# Nanobody variants against a bacterial DUF7793 domain-containing protein

Target, a bacterial DUF7793 domain-containing protein: MENEQTSRVAKLWLGDDGIVRIIHVLGAEVTLEDAQETMAGYLKINQGKRRPLFIDTKTMKSMSRETRQYYAGAEAAKVASAAAIIIGTPVSRVLGNFYLGLSNPHLPSRLFSSGDEALEWLKGYLE

Starting nanobody, numbered sequentially along the chain: QVQLVESGGGLVQAGGSLRLSCAASGFTFSTNAMWWYRQAPGKEREWVAAIMSRDGRTWYADSVKGRFTISRDNAKNTVYLQMNSLKPEDTAVYYCNVLLPEGSGGAEFYWGQGTQVTVSA

Structure prediction before any mutation:
Amino acid sequence: MENEQTSRVAKLWLGDDGIVRIIHVLGAEVTLEDAQETMAGYLKINQGKRRPLFIDTKTMKSMSRETRQYYAGAEAAKVASAAAIIIGTPVSRVLGNFYLGLSNPHLPSRLFSSGDEALEWLKGYLE
Amino acid sequence: QVQLVESGGGLVQAGGSLRLSCAASGFTFSTNAMWWYRQAPGKEREWVAAIMSRDGRTWYADSVKGRFTISRDNAKNTVYLQMNSLKPEDTAVYYCNVLLPEGSGGAEFYWGQGTQVTVSA
Repeated sequence: MENEQTSRVAKLWLGDDGIVRIIHVLGAEVTLEDAQETMAGYLKINQGKRRPLFIDTKTMKSMSRETRQYYAGAEAAKVASAAAIIIGTPVSRVLGNFYLGLSNPHLPSRLFSSGDEALEWLKGYLE
Repeated sequence: QVQLVESGGGLVQAGGSLRLSCAASGFTFSTNAMWWYRQAPGKEREWVAAIMSRDGRTWYADSVKGRFTISRDNAKNTVYLQMNSLKPEDTAVYYCNVLLPEGSGGAEFYWGQGTQVTVSA
């Protein structure tokens, strides 16, 4: 797909619904450069628009502390309208909470165990 | 102690070319991704290009893809932006940028002072 990108730790694409999917690879150990590579892929897809993010963390293994701060910073708030973080294991819940616990106050963020519920919630943040 | 110094800006006619350089010091250049941004007067800073340290992979904003090339020289601690087929809408101050980990697990952005690029019709 023309609107698909990959990083070492994730596949990204823009769905027909205007929501960007970021799906982590099995066992991903996300470093700061991995997060920056994933952000570059997202910026390439978005081209300056702010879109809702569907972020699947179910199979992630770890995320560095500096990566969490990067995702919570002002740059993330400029490029996304909301973030839904999909969890599915105790490990992914801890990692998902890191995304949520470092939320920028201007970026709505929520944890979901159901991808369908996440997508429904994200529809409210299109445009 | 971290320093990023951009150079190579100037006045150029539309269709022309410029090569920007960003000399880096005060950190380990070869293990950090490098970014270019730009800011036109009265506008928000916008992303232009990125280059990874691990494999040299590059990304570009659609507005510059095919015209601009980001590259790096780890021996010289320098990142470059080759700008071809310049348009008046490329007029901006261009900044290089690095995101560095802090000792306590956080991270901080460092920006250069910028270099002015002006493209006349």

All structures and binding outcomes described here come from computation, and none was measured experimentally.

## The CDR3 loop and CDR2

The first variant carried S104D and G106Y in CDR3. In the starting design, which served as the reference, Ser104 grazed target Arg65, and Gly106 grazed target Glu66 and Gln69. With these replacements, the binder was predicted to grip the target worse, and both were dropped. Tyr106 lay against target Ala72 and Gly73 and hydrogen-bonded to the backbone of target Leu102 and Ser103, while Asp104 only brushed target Gln69. Binder Trp35 lost its hydrogen bond to target Gln36, so the new contacts may have come at the expense of existing ones.

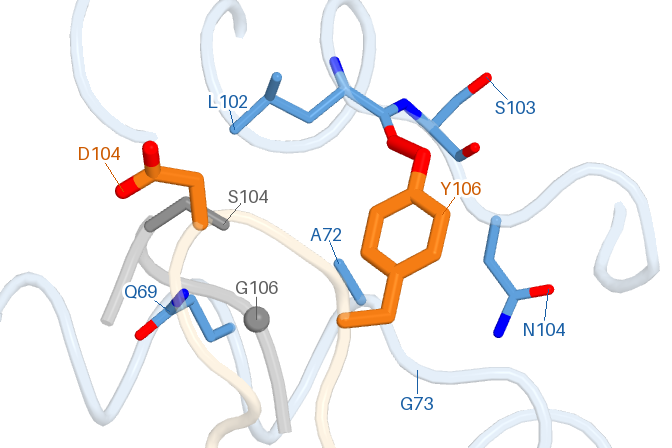
G106Y and S104D near target Gln69, Ala72, Gly73 and Leu102, with the old binder laid onto the new pose (old side chains gray, new ones orange, target residues blue). The close-ups each come from a single predicted structure, whose polar contacts are dashed; a bond that most other predictions lack is treated as absent in the text.

R57S replaced a CDR2 arginine that formed a salt bridge with target Glu37 and a hydrogen bond to the backbone of target Thr6. Against the reference, the computed outcome was strongly negative for binding. Ser57 hydrogen-bonded to Glu37, but the Thr6 contact disappeared, as did the packing of binder Trp35 on target Leu43. Serine probably lacked both the charge and the reach to tie these two parts of the target together.

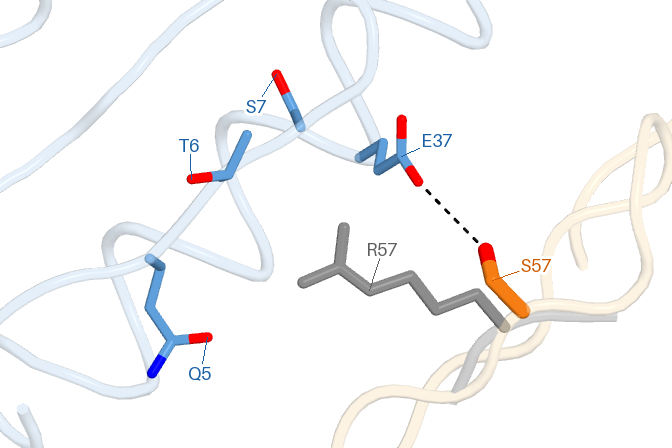
R57S with target Gln5, Thr6, Ser7 and Glu37.

W59T in CDR2 was combined with S104W in CDR3. Trp59 had covered target Glu37, Ala40 and Gly41 and hydrogen-bonded to target Gln5, whereas Ser104 was peripheral. Following these replacements, predicted binding was greatly reduced, and no reliable pose emerged. Alanine and glycine leave a shallow helical surface that suits a broad ring, so the loss of Trp59 was a plausible cause, although the added bulk at position 104 could also have contributed.

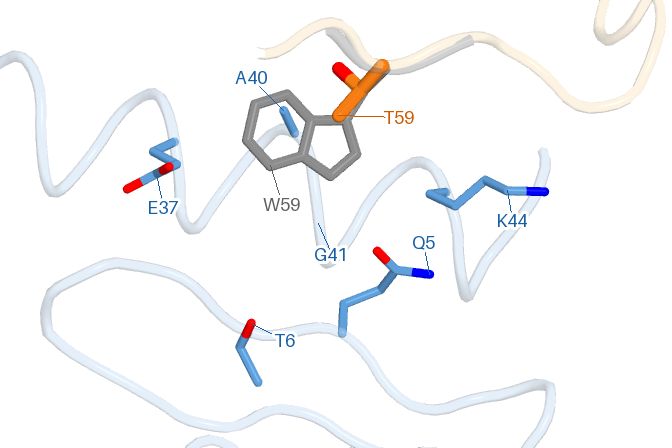
W59T laid onto the reference pose, with target Gln5, Glu37, Ala40 and Gly41.

## CDR1 and the flanking aromatic contacts

W35Y altered a CDR1 residue that rested on target Gln36, Ala40 and Leu43 and hydrogen-bonded to Gln36. This binder was a weaker predicted hit than the reference. Tyr35 still touched Leu43 and bonded to the Gln36 backbone, but no longer packed against Gln36 or Ala40. Binder Asn32 and Ala33 gained contacts with Gln36, while binder Leu99 lost its own. The smaller ring apparently covered this helix less well.

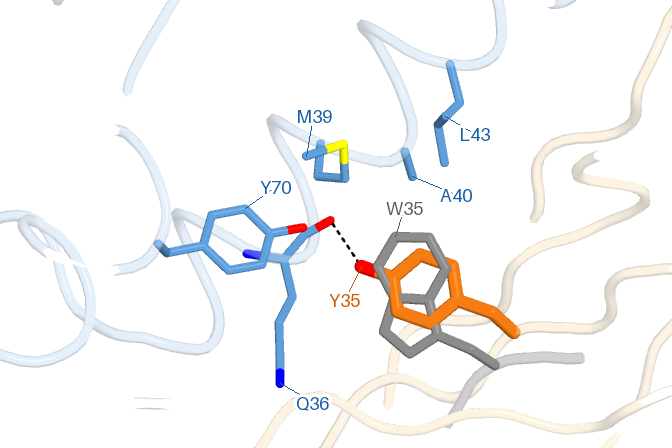
W35Y with target Gln36, Met39, Ala40, Leu43 and Tyr70.

The next variant combined A33N in CDR1 with G106L and F109K in CDR3. Ala33 had lightly touched target Glu33 and Gln36, Gly106 had skimmed target Glu66 and Gln69, and Phe109 had packed against target Tyr70 and Glu75. With all three replacements, the modelled grip was far worse. The complex could not be placed with confidence. Exchanging an aromatic partner of Tyr70 for a flexible, charged lysine may have been costly, but that replacement was not tested alone.

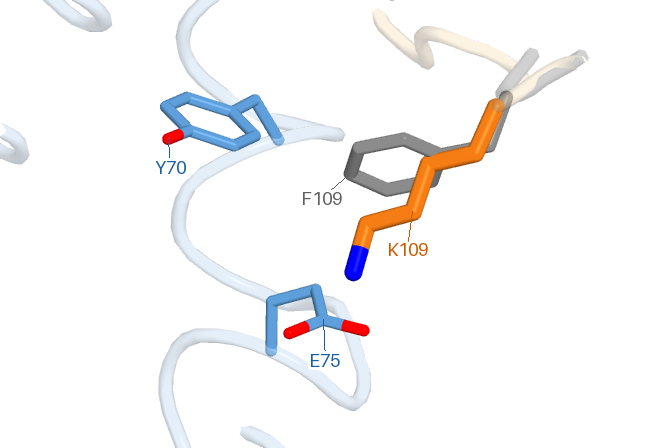
F109K laid onto the reference pose, with target Tyr70 and Glu75.

M52K and W59I changed two CDR2 residues, Met52 lying along target Glu33 and Glu37, and Trp59 covering the surface around target Ala40 and Gly41. The computed outcome was sharply negative for binding, with no dependable pose. Lysine might have been expected to suit the two glutamates, but any such benefit seemingly failed to offset the loss of methionine and tryptophan packing.

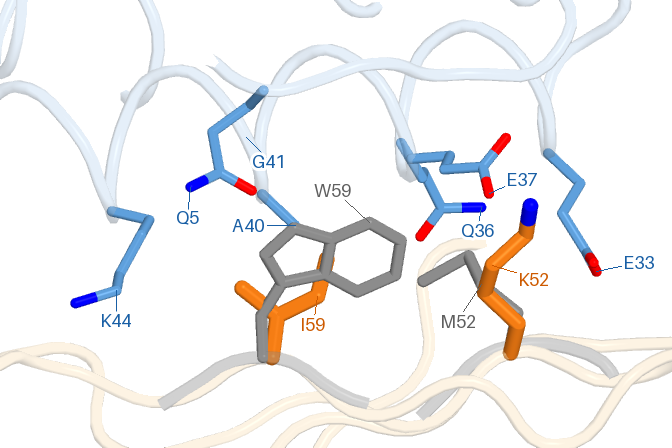
W59I and M52K laid onto the reference pose, with target Glu33, Glu37, Ala40 and Gly41.

R57Y and F109L replaced the arginine that linked target Thr6 and Glu37 and the phenylalanine beside target Tyr70. Following these replacements, predicted binding fell steeply, and the pose was undetermined. Tyrosine cannot form a salt bridge, so the result was consistent with a need for positive charge at position 57, though the smaller Leu109 may have shared responsibility.

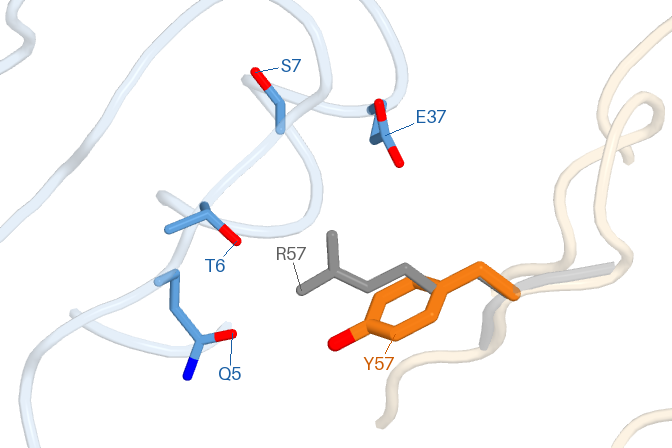
R57Y laid onto the reference pose, with target Gln5, Thr6, Ser7 and Glu37.

## The Glu33 and Glu37 surface and the CDR3 periphery

A33S was introduced with E102R and G106R. Binder Ala33 and Gly106 had made only glancing contacts, with target Glu33 and Gln36 and with target Glu66 and Gln69, respectively, and Glu102 had no stable partner. This binder was a stronger predicted hit and became the reference. Ser33 packed against Glu33 and hydrogen-bonded to Gln36, and binder Ala107 reached target Leu32. Neither new arginine made a firm contact. Binder Trp35 lost its Gln36 hydrogen bond and Leu43 packing, and binder Arg54 lost its salt bridge to target Glu37. A closer fit at position 33 or added positive charge near an acidic surface could have helped, but the effects were not separable.

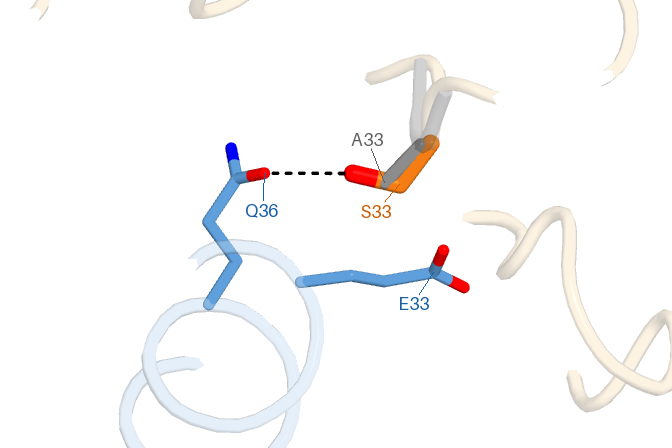
A33S with target Glu33 and Gln36.

S53D in CDR2 was paired with G105I in CDR3. Ser53 had hydrogen-bonded to target Glu33 through both backbone and side chain, and Gly105 had brushed target Arg65, Glu66 and Gln69. With this pair, the binder was expected to grip far worse than the reference, and no credible pose was found. Aspartate would have put a negative charge against Glu33, and isoleucine could have restricted a loop that relied on glycine's flexibility.

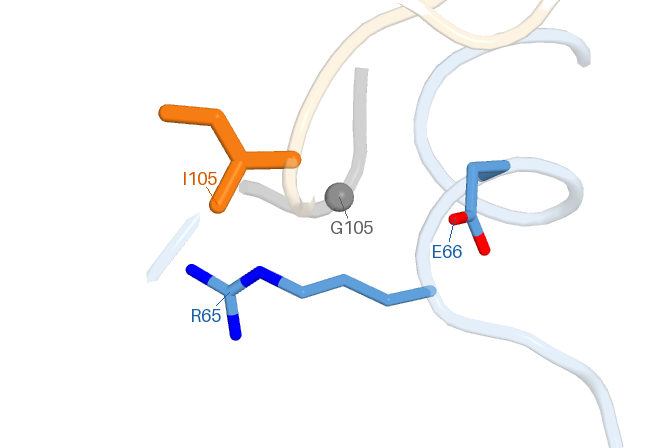
G105I laid onto the reference pose, with target Arg65 and Glu66.

W59P, R106K and A107G were made together. In the reference, Trp59 lay over target Glu37, Ala40, Gly41 and Lys44, and Arg106 remained marginal. Ala107 packed against target Leu32 and bonded through its backbone to target Gln69. The computed outcome was heavily negative for binding. The nanobody adopted a different pose, with Pro59 just reaching target Arg8, and Lys106 and Gly107 grazing target Trp13. Proline both removes the ring and constrains the backbone, which may have dislodged CDR2, although the CDR3 replacements could not be ruled out.

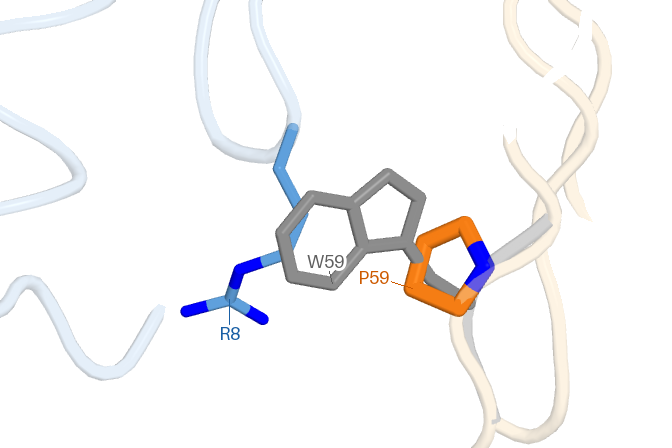
W59P near target Arg8, with the old binder laid onto the new pose.

R57S was then made in this newer reference, where Arg57 still engaged target Thr6 and Glu37. Following the replacement, predicted binding was greatly reduced. The pose shifted, and Ser57 had no lasting contact with the target. The same single replacement had now been costly in two backgrounds, supporting a role for Arg57 as an anchor.

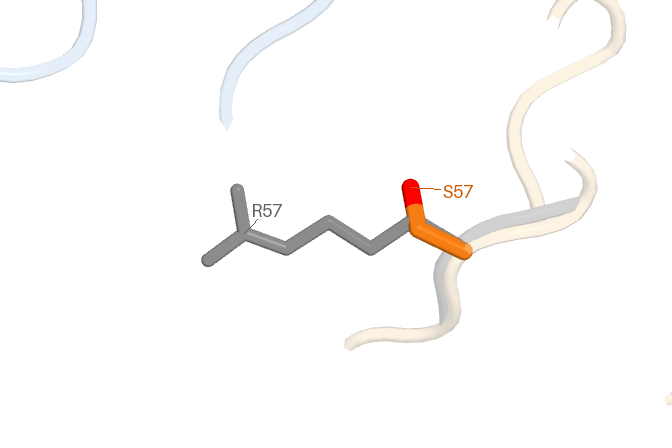
R57S with the old binder laid onto the new pose and no target residue close enough to be drawn.

Another variant carried S33K, L99M and G105Y. Ser33 had contacted target Glu33 and Gln36, Leu99 had sat against target Leu32, Gln36 and Tyr70, and Gly105 had skimmed the helix bearing target Glu66. This binder was a much weaker predicted hit, and its placement was unresolved. Lysine at position 33 or tyrosine at position 105 may have been too large, but without a pose the cause remained open.

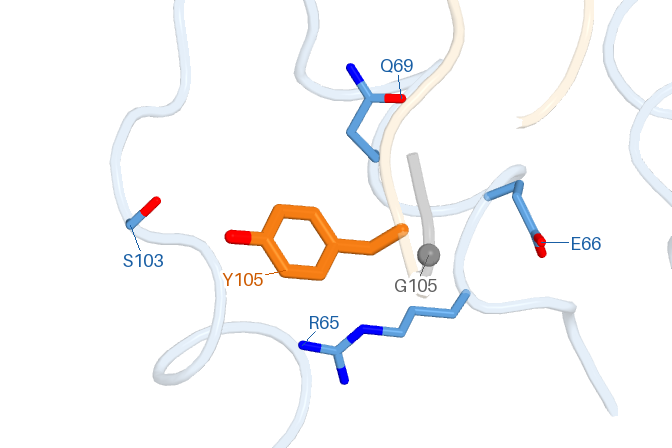
G105Y laid onto the reference pose, with target Arg65, Glu66, Gln69 and Ser103.

## The surface around Gln69 and Tyr70

L99F changed only the CDR3 leucine that contacted target Leu32, Gln36 and Tyr70. With L99F, the binder was predicted to grip the target better, and it became the reference. Phe99 kept the Leu32 and Tyr70 contacts and reached target Gln69 in place of Gln36. Binder Trp35 gained packing on target Met39, binder Arg54 regained its salt bridge to target Glu37, and binder Ser33 moved its hydrogen bond to target Glu33. Binder Ala107 lost its Leu32 packing and Gln69 hydrogen bond. The larger, flat ring probably filled this partly hydrophobic site more completely.

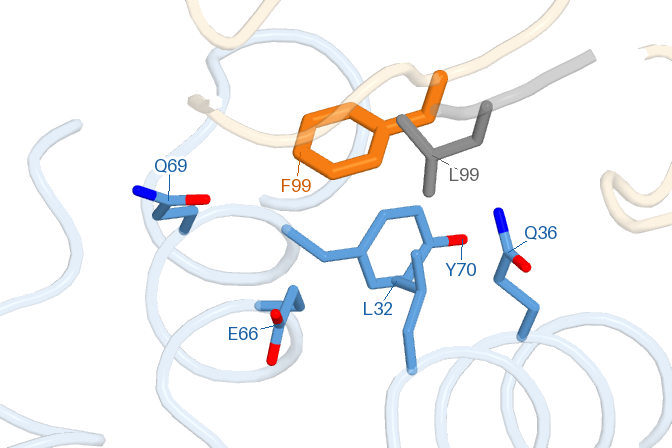
L99F with target Leu32, Gln36, Glu66, Gln69 and Tyr70.

R102G removed the side chain of a CDR3 residue that now bonded to target Gln69 through its backbone alone. The computed outcome was essentially flat for binding, and the reference was retained. Gly102 preserved that bond and added a backbone hydrogen bond to target Arg65, suggesting that the arginine side chain had contributed little.

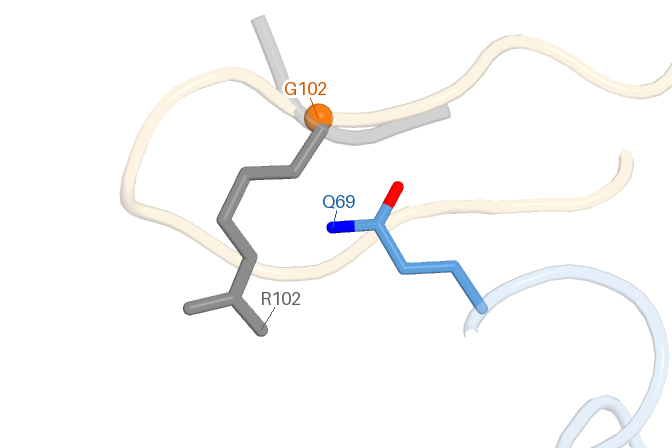
R102G with target Gln69.

S33V was combined with R102E, which restored the starting residue at that position. Ser33 had hydrogen-bonded to target Glu33, and Arg102 had made only its backbone bond to target Gln69. Following these replacements, predicted binding was enhanced, and both were kept. Val33 packed against target Glu33 and Gln36, and binder Trp35 recovered its hydrogen bond to Gln36. Glu102 retained the backbone bond, added a side-chain hydrogen bond to Gln69 and formed a salt bridge with target Arg65. Closer packing and complementary charge were both plausible contributors. Because Glu102 had lacked a stable partner in the starting design, its contacts likely depended on the other replacements.

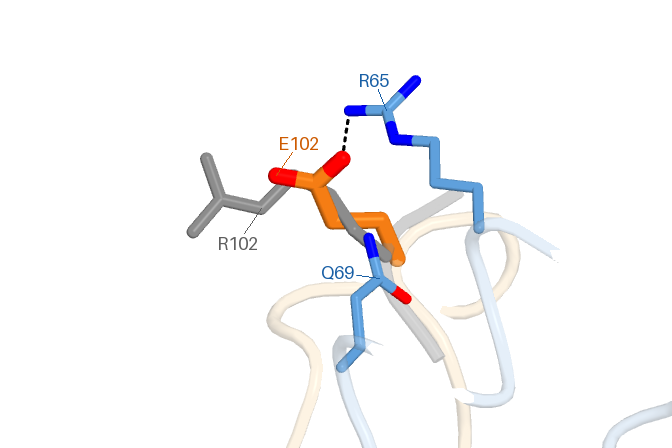
R102E with target Arg65 and Gln69.

## Interface requirements

This last variant was the best overall. It differed from the starting nanobody by A33V, L99F and G106R, had a confidently modelled interface, and was predicted to bind far better.

Final sequence: QVQLVESGGGLVQAGGSLRLSCAASGFTFSTNVMWWYRQAPGKEREWVAAIMSRDGRTWYADSVKGRFTISRDNAKNTVYLQMNSLKPEDTAVYYCNVFLPEGSGRAEFYWGQGTQVTVSA

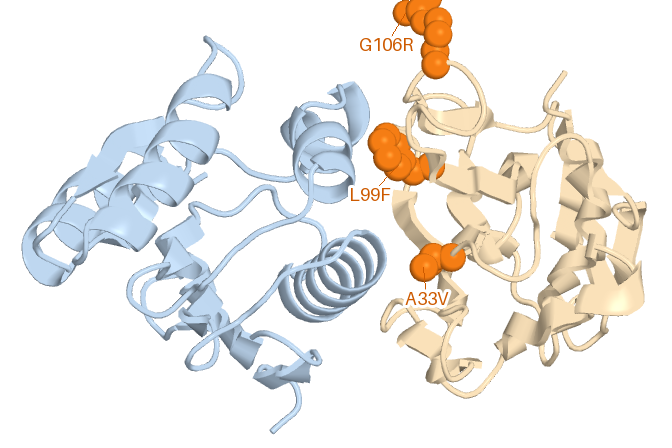
The final complex, with the target pale blue, the binder pale orange and side chains that differ from the start shown as orange spheres.

The predictions favored broad aromatic side chains over the target's helices. Binder Trp35 covered target Gln36, Met39 and Ala40, binder Trp59 covered target Ala40 and Gly41, and binder Phe99 and Phe109 both met target Tyr70. Single replacements supported tryptophan over tyrosine at position 35 and phenylalanine over leucine at position 99. Positions 59 and 109 were changed only in combinations, all of which fared much worse.

The target's acidic Glu33, Asp34 and Glu37 were matched by positive charges and hydrogen-bond donors from binder Ser53, Arg54 and, with the clearest evidence, Arg57. A compact valine fitted at binder position 33, and Glu102 complemented target Arg65 and Gln69. Untested framework contacts completed the modelled interface, including Trp47 on target Leu43 and salt bridges from Arg45 to target Glu75 and from Asp62 to target Lys44.

The predictions argued against giving up Arg57 or shrinking the aromatic contacts. Less directly, they disfavored a negative charge at binder position 53, lysine at position 33, and bulky residues at positions 104 and 105.